# A nanobody against a YCII-related domain: notebook of side-chain changes

## The site and the starting design

The most distinctive residue of this site was a tryptophan, set in a strand of the target with its broad, flat ring open to a partner. The target was a bacterial YCII-related domain-containing protein, and the binder was a nanobody, a single antibody domain that makes contact mostly through three loops, CDR1 to CDR3. Every verdict on binding below came from a computed estimate of the interface, and the structures were models too; nothing was measured.

Target: MYYLLFYDYVEDILERRTPYRAEHLALAQAAHERGELLMVGALAEPVDGAVFIFKTESPEPIEAFVHNDPYVRHGLVTAWRIRPWTVVIGG

Starting nanobody: QVQLVESGGGLVQAGGSLRLSCAASGFTFRIPIMRWYRQAPGKEREWVAAIITSDGSTYYADSVKGRFTISRDNAKNTVYLQMNSLKPEDTAVYYCNVLADVAKYEARTYWGQGTQVTVSA

Backbone model:
Amino acid sequence: MYYLLFYDYVEDILERRTPYRAEHLALAQAAHERGELLMVGALAEPVDGAVFIFKTESPEPIEAFVHNDPYVRHGLVTAWRIRPWTVVIGG
Amino acid sequence: QVQLVESGGGLVQAGGSLRLSCAASGFTFRIPIMRWYRQAPGKEREWVAAIITSDGSTYYADSVKGRFTISRDNAKNTVYLQMNSLKPEDTAVYYCNVLADVAKYEARTYWGQGTQVTVSA
Repeated sequence: MYYLLFYDYVEDILERRTPYRAEHLALAQAAHERGELLMVGALAEPVDGAVFIFKTESPEPIEAFVHNDPYVRHGLVTAWRIRPWTVVIGG
Repeated sequence: QVQLVESGGGLVQAGGSLRLSCAASGFTFRIPIMRWYRQAPGKEREWVAAIITSDGSTYYADSVKGRFTISRDNAKNTVYLQMNSLKPEDTAVYYCNVLADVAKYEARTYWGQGTQVTVSA
């Protein structure tokens, strides 16, 4: 099943992420290597959020990813949500 | 509706202790992460500590490690900050912050109004 994970970021995310960025990217890279995370990117103009594309059996592994993320733990993510996503083209 | 109410702030001499409390009410879903922040006069708000409610894991800013302890009473939806060996540099407004579920797979951040801590030399 395809899922979208949305993050909303704090206003100063580009400066404030610096101490946590390596661990954050390592977490995402590990999920990608397991075939769970297909693609992730930051929104631009402005950089105020991110979109993750997951393919998993259920939302629970994605929720675990969120709770293990140093961006979430240290309050850089002000809101998150997971939505099931019906892919019409590209899936 | 949803509220975060901090208490326990005050004036204390350097080397002293205070215990801050933050009572969370009106939340219908769980609160996976509870945190403390502080803001000193003329400075940006900074993160102090966090607790993960599911397993009790705690995390601290380097400036407070070994002096401050975050804890939670799961039954009361209350987070505490035990502040020991206080220094004048710890003078700030202390804010409670939570990442709370608002639906099964959705969470948002909420802030309290803050409580003043003043540490005199």

Residues are numbered sequentially along each chain shown. The tryptophan was the target's Trp80, in a strand running from Thr78 to Ile82. The nanobody's CDR3 lay along that strand, with backbone hydrogen bonds from Tyr105 to Ile82, Ala107 to Trp80 and Thr109 to Thr78. CDR1 faced the target's helices, which offered Glu63, His67, Val72 and Arg73. The starting design was the first current lead.

## Pro32 to Leu

This change in CDR1 gave a large predicted loss. In the current lead, Pro32 had rested against the target's His67. The mutant's interface was not modelled with confidence, so there were no trustworthy new contacts to explain the result. The starting design stayed the lead.

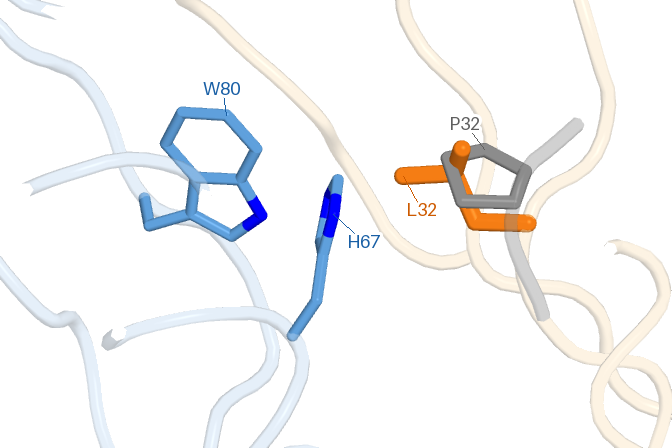
Close-up of Pro32 to Leu near the target's His67 and Trp80, with the old side chain gray, the new one orange and the target's residues blue. Dashes in these pictures mark polar contacts in a single prediction; the text follows the consensus of the predictions, so the two can differ.

## Asp101 to Asn

Changing this CDR3 residue came out ahead in the prediction, and Asn101 was carried forward. Both side chains only grazed the target's Trp80, so contacts alone did not account for the gain. Asparagine is similar in size to aspartate but uncharged, and losing a negative charge on a face that included the target's Glu63 may have helped.

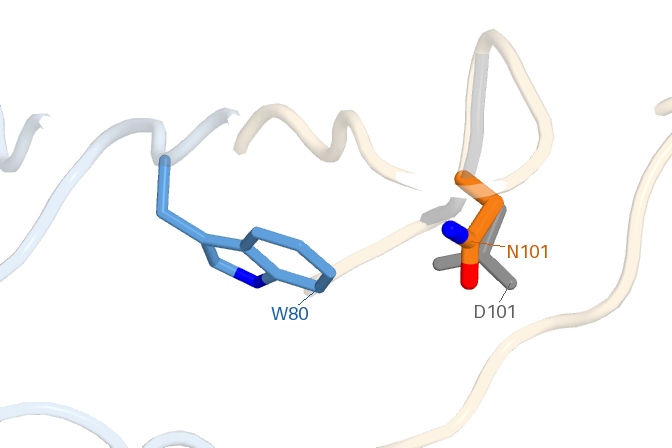
Close-up of Asp101 to Asn beside the target's Trp80.

## Ala107 to Met with Arg108 to Tyr

These paired CDR3 changes fell far behind the current lead in the prediction. Ala107 had packed against the target's Trp80 while its backbone bonded to the same residue; Arg108 had made only slight contact with Thr78 and Ala79. The mutant had no reliable modelled interface. Methionine's extra bulk beside the strand was a possible cause, but the pair did not show which change did the harm.

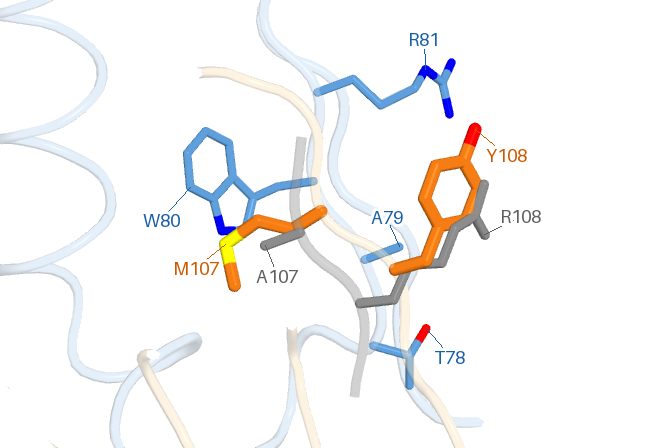
Close-up of Ala107 to Met and Arg108 to Tyr near the target's Thr78, Ala79, Trp80 and Arg81.

## Phe29 to Arg with Asn101 to Lys

This mutant, changed in CDR1 and CDR3, was computed to be favorable and became the current lead. Residue 29 had no steady contact with the target before or after. Lys101, by contrast, formed a salt bridge with the target's Glu63 and packed against Trp80, where Asn101 had made only slight contact. Opposite charges probably contributed, though the two changes were never separated.

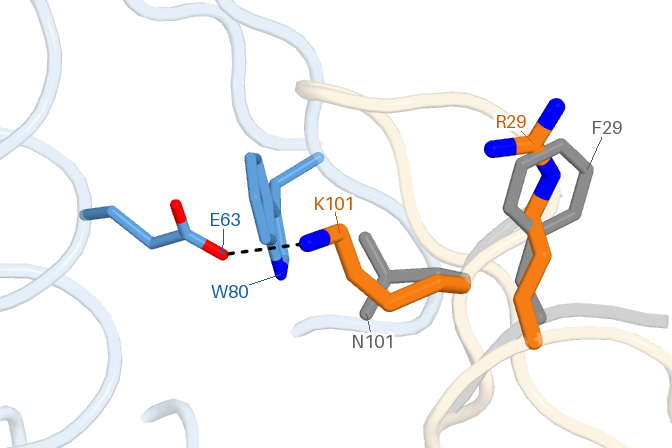
Close-up of Asn101 to Lys and Phe29 to Arg, with the target's Glu63 and Trp80.

## Tyr105 to Gln

This single CDR3 change brought a large predicted loss. Tyr105 had packed on the target's Pro59 and Ile82 and hydrogen-bonded to Glu60. Gln105 kept the Pro59 contact and the backbone bond to Ile82, but lost the packing on Ile82 and the bond to Glu60. The likeliest reason was the missing aromatic ring, which glutamine's polar chain could not replace. The lead was unchanged.

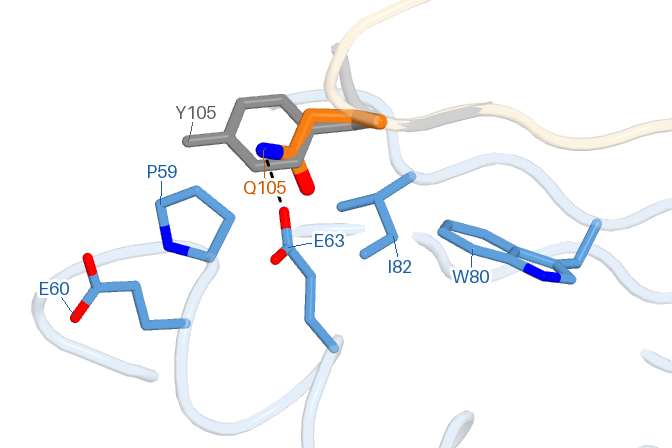
Close-up of Tyr105 to Gln among the target's Pro59, Glu60, Glu63, Trp80 and Ile82.

## Ile33 to Trp

The larger side chain in CDR1 left this mutant behind in the prediction. Ile33 had packed on the target's Val72 alone; Trp33 spread over Val66, His67, Val72, Arg73 and Trp80. Meanwhile Pro32 lost its packing on His67, Arg35 its bond to the backbone of Arg73, and Tyr37 its bond to the backbone of His74. The added bulk probably disturbed these neighbors, at a cost above what it gained. The lead stayed as it was.

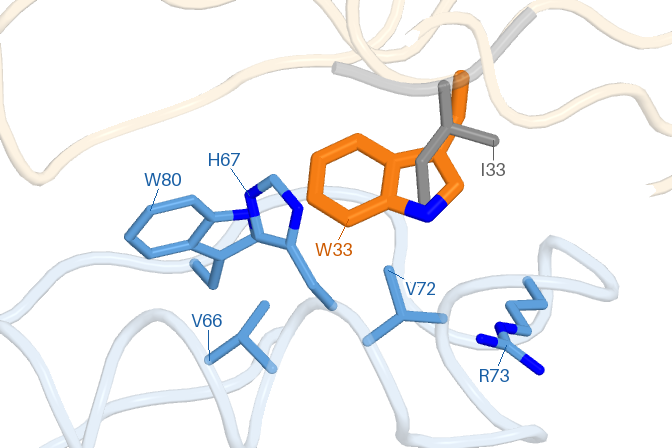
Close-up of Ile33 to Trp with the target's Val66, His67, Val72, Arg73 and Trp80.

## Arg35 to Lys

Although it preserved the positive charge, this CDR1 change was computed to be strongly unfavorable. Arg35's side chain had hydrogen-bonded to the backbone of the target's Val72 and Arg73, whereas Lys35 only brushed Gly75. Pro32, Tyr37 and Leu99 also lost contacts, while Asp55 gained a salt bridge with Arg73 and Tyr59 packed on His74. Charge alone was evidently not enough; arginine's larger hydrogen-bonding group probably mattered. The lead held.

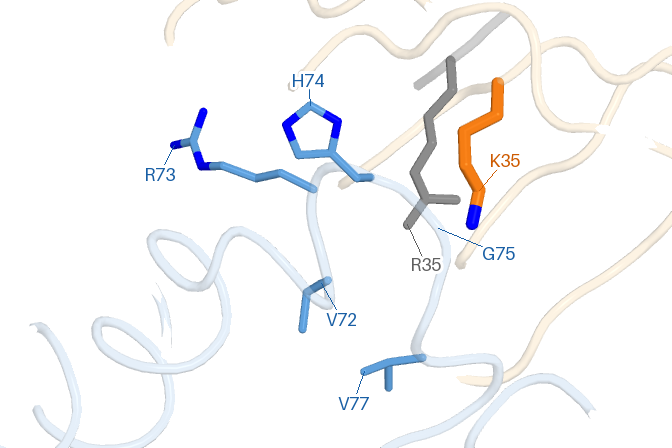
Close-up of Arg35 to Lys near the target's Val72, Arg73, His74, Gly75 and Val77.

## Ile33 to Val with Tyr105 to Trp

Together, these changes in CDR1 and CDR3 produced a predicted loss. Val33 gave up the packing on the target's Val72 and made only slight contact with His67. Trp105 still packed on Pro59 and Ile82, added Glu60 and Glu63, and kept its backbone bond, but lost the side-chain bond to Glu60. Valine's shorter side chain may have been part of the problem, though the pair left the blame unassigned. The lead was retained.

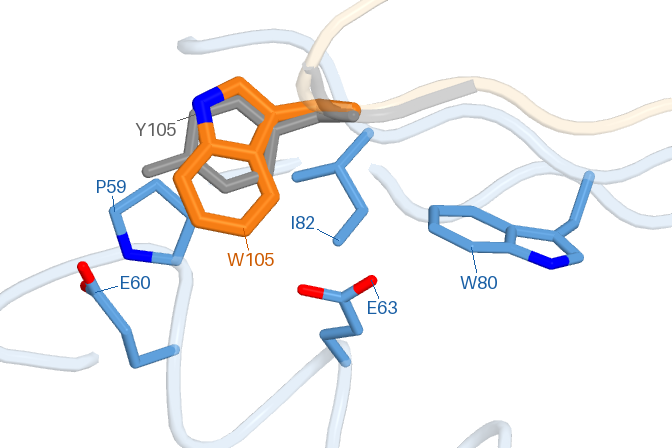
Close-up of Tyr105 to Trp with the target's Pro59, Glu60, Glu63, Trp80 and Ile82.

## Lys101 to Tyr with Glu106 to Arg

This CDR3 pair came out behind in the prediction. Tyr101 replaced the salt bridge to the target's Glu63 with a hydrogen bond, bonded to His67 and packed on His67 and Trp80. Arg106 still packed on Arg81, as Glu106 had. Elsewhere, the nanobody's Arg30 gained a salt bridge with Glu63. Placing one arginine against another was a plausible cost, but the change at 101 could have contributed as well. The lead kept Lys101 and Glu106.

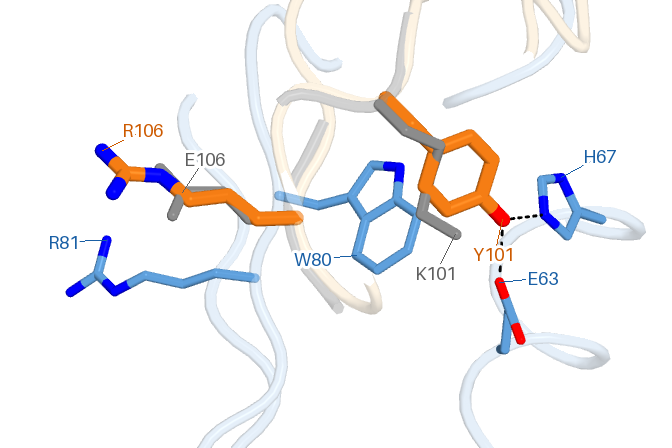
Close-up of Lys101 to Tyr and Glu106 to Arg near the target's Glu63, His67, Trp80 and Arg81.

## Tyr59 to Phe

Removing this CDR2 hydroxyl made essentially no difference in the prediction. Both rings packed on the target's Arg73, and Arg30 gained a salt bridge with Glu63 in the mutant. The ring contact appeared to be enough here without the hydroxyl. Tyr59 was kept.

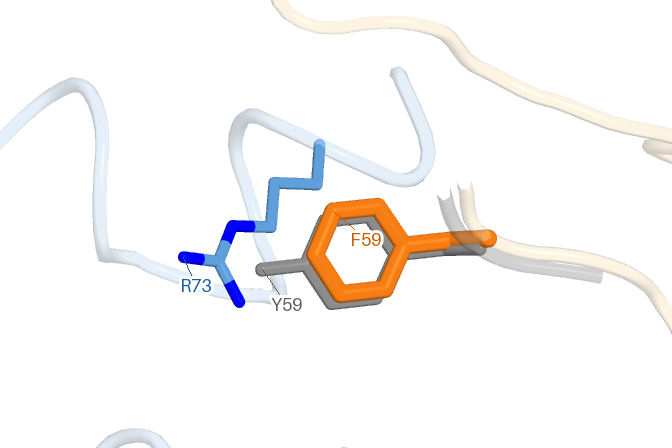
Close-up of Tyr59 to Phe beside the target's Arg73.

## Glu106 to Ile with Thr109 to Asn

A large predicted loss followed these two CDR3 changes. Glu106 had packed on the target's Arg81; Thr109 had packed on Thr78 and bonded to its backbone through both side chain and backbone. With no dependable model of the mutant's interface, the new contacts could not be read, nor the two effects separated. The lead was not replaced.

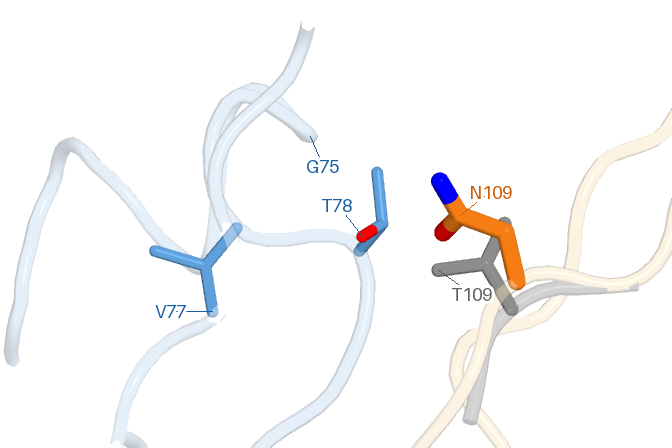
Close-up of Thr109 to Asn, laid onto the earlier design's pose, near the target's Gly75, Val77 and Thr78.

## Ile52 to Arg with Tyr105 to Asp

Despite new contacts, these changes in CDR2 and CDR3 fell far behind in the prediction. Ile52 had only grazed His67 and Arg73 of the target; Arg52 packed on His67, bonded to its backbone and reached Asn68. Asp105 kept contact with Pro59 and Ile82, but lost the bond to Glu60 and put a negative charge close to Glu63. That repulsion, along with the lost ring, probably outweighed Arg52's contacts. The lead remained.

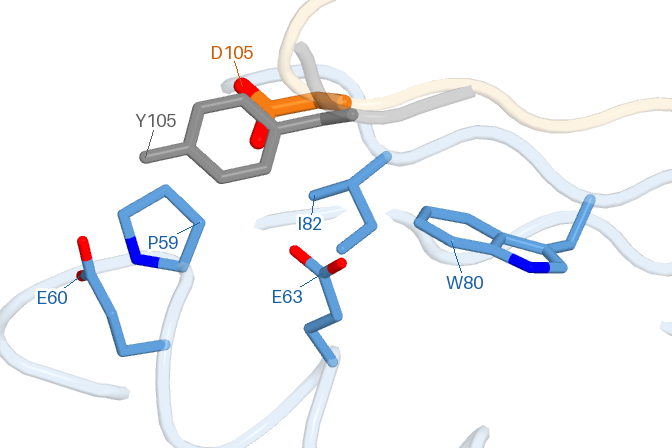
Close-up of Tyr105 to Asp with the target's Pro59, Glu60, Glu63, Trp80 and Ile82.

## Leu99 to Phe with Arg108 to Met

These CDR3 changes were jointly computed to be very unfavorable. Leu99 had packed on the target's Trp80, and Arg108 had made slight contact with Thr78 and Ala79. The mutant's interface could not be modelled confidently, so the contacts offered no explanation and neither change could be singled out. The lead stood.

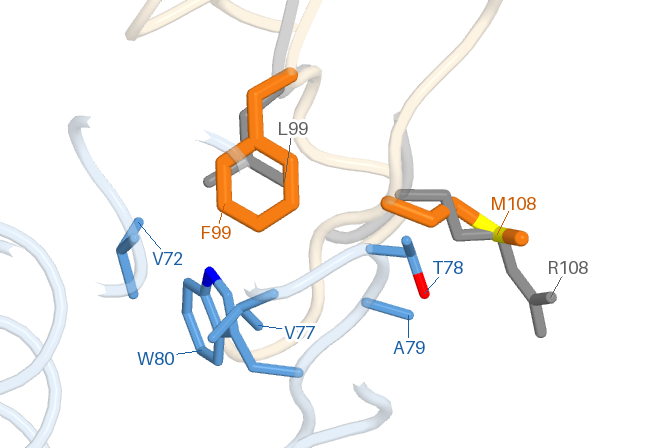
Close-up of Leu99 to Phe and Arg108 to Met near the target's Val72, Val77, Thr78, Ala79 and Trp80.

## Pro32 to Leu, with Arg29 and Lys101 in place

The change first tried on the starting design was made on the current lead, and this time it gave a predicted gain. Leu32 was carried forward. The contacts did not explain why: Pro32's packing on the target's His67 gave way to a light touch on Trp80, and Leu99 lost its packing on Trp80. Since only positions 29 and 101 differed between the two backgrounds, the effect of Leu32 seemed to depend on them.

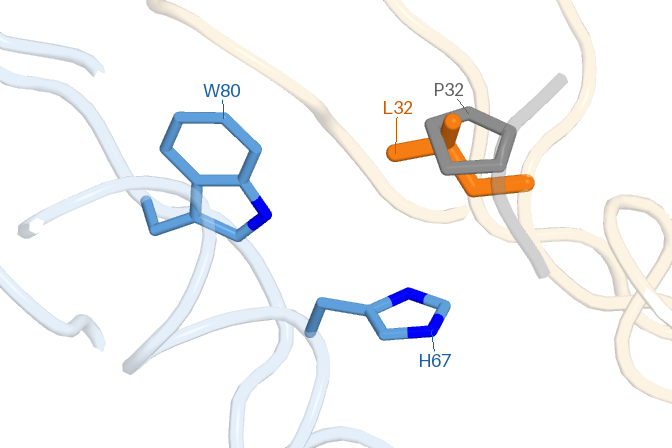
Close-up of Pro32 to Leu in the later background, with the target's His67 and Trp80.

## Tyr105 to Phe with Thr109 to Ser

This CDR3 pair came out level with the current lead in the prediction. Phe105 still packed on the target's Pro59, Glu63 and Ile82, and added Glu60. Ser109 kept every listed contact with Thr78. Arg35 and Tyr37 shifted some of their bonds to the backbone of Val77 and Gly75. Keeping a ring at 105 and a small hydroxyl side chain at 109 probably preserved what mattered. The lead was left in place.

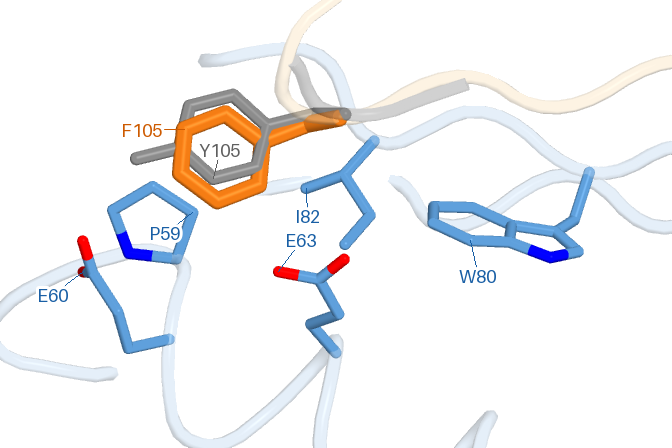
Close-up of Tyr105 to Phe among the target's Pro59, Glu60, Glu63, Trp80 and Ile82.

## Ala107 to Ser

One added hydroxyl in CDR3 led to a large predicted loss. Ser107 kept both the backbone bond to the target's Trp80 and the packing against it, so the listed contacts did not explain the drop. A polar group beside the tryptophan ring may have been poorly suited. Ala107 stayed in the lead.

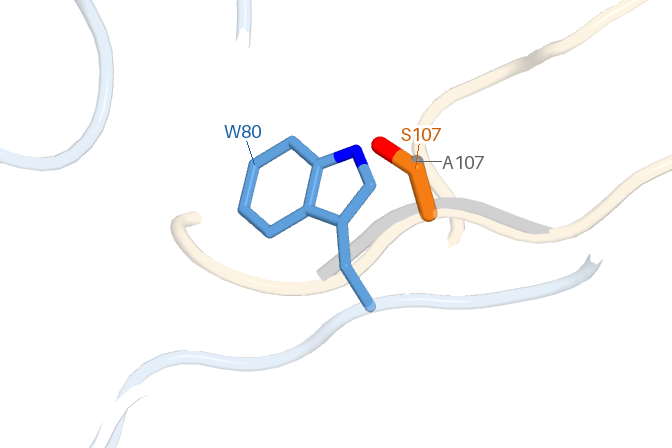
Close-up of Ala107 to Ser against the target's Trp80.

## Ile33 to Ala with Glu106 to Arg

This mutant, changed in CDR1 and CDR3, was far behind in the prediction. Ala33 lost steady contact with the target, including the packing on Val72, while Arg106 still packed on Arg81. New contacts from Arg35, Ile52 and Asp55 did not make up the difference. Alanine was probably too small to fill isoleucine's place, and like charges at Arg81 may have added to the loss.

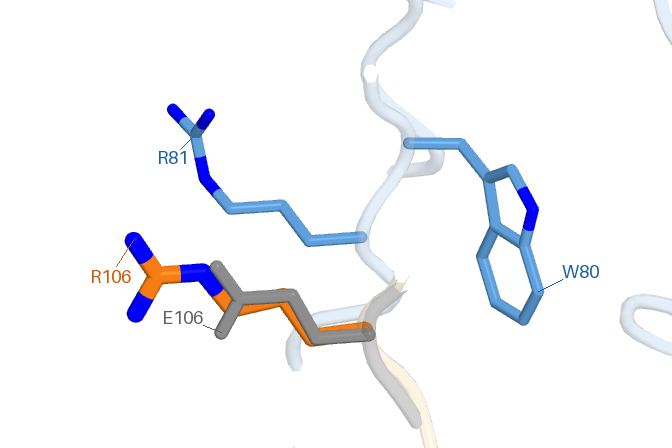
Close-up of Glu106 to Arg near the target's Trp80 and Arg81.

## The final design

The best design was the lead carrying Arg29, Leu32 and Lys101, predicted to be far ahead of the starting nanobody.

Final nanobody: QVQLVESGGGLVQAGGSLRLSCAASGFTRRILIMRWYRQAPGKEREWVAAIITSDGSTYYADSVKGRFTISRDNAKNTVYLQMNSLKPEDTAVYYCNVLAKVAKYEARTYWGQGTQVTVSA

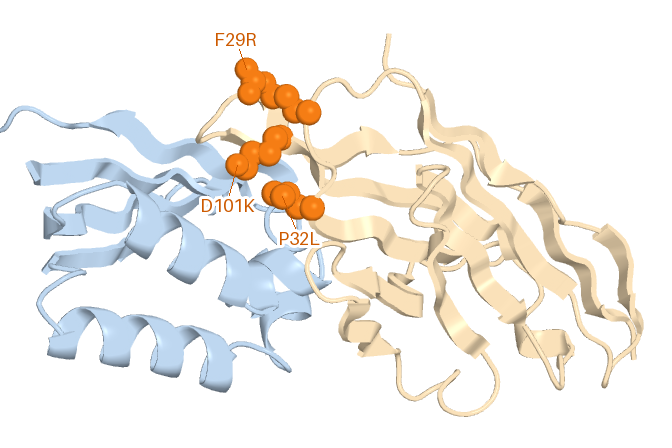
The whole final complex, with the target pale blue, the binder pale orange and the side chains that differ from the start shown as orange spheres.

## What this target wants from a binder

The predictions favored a CDR3 that ran along the target's Thr78 to Ile82 strand with small, well-matched side chains. Position 107 wanted alanine: serine alone brought a large loss, and methionine failed in a pair. Position 109 tolerated threonine or serine, while asparagine was in a losing pair. Position 105 wanted an aromatic ring over Pro59 and Ile82. Phenylalanine held level alongside Ser109, glutamine failed alone, and aspartate and tryptophan lost in pairs.

In CDR1, arginine at 35 was strongly favored for its bonds to the backbone of Val72 and Arg73, and lysine was no substitute. Position 33 favored isoleucine against Val72: tryptophan lost alone, and valine and alanine lost in pairs. In CDR2, a ring at 59 was enough against Arg73, with or without its hydroxyl.

Charge deserved equal care. Lysine at 101 suited Glu63, though its gain arrived together with Arg29. Glutamate at 106 looked best opposite Arg81, since every pair that replaced it lost, but no mutant tested it alone. Leucine at 32 helped only in the later background, a reminder to retry a failed change once its surroundings differ. The predictions advised against extra bulk at 33, negative charge near Glu63 and polar additions beside Trp80. The separate effects of changes at 52, 99 and 108 remained unresolved.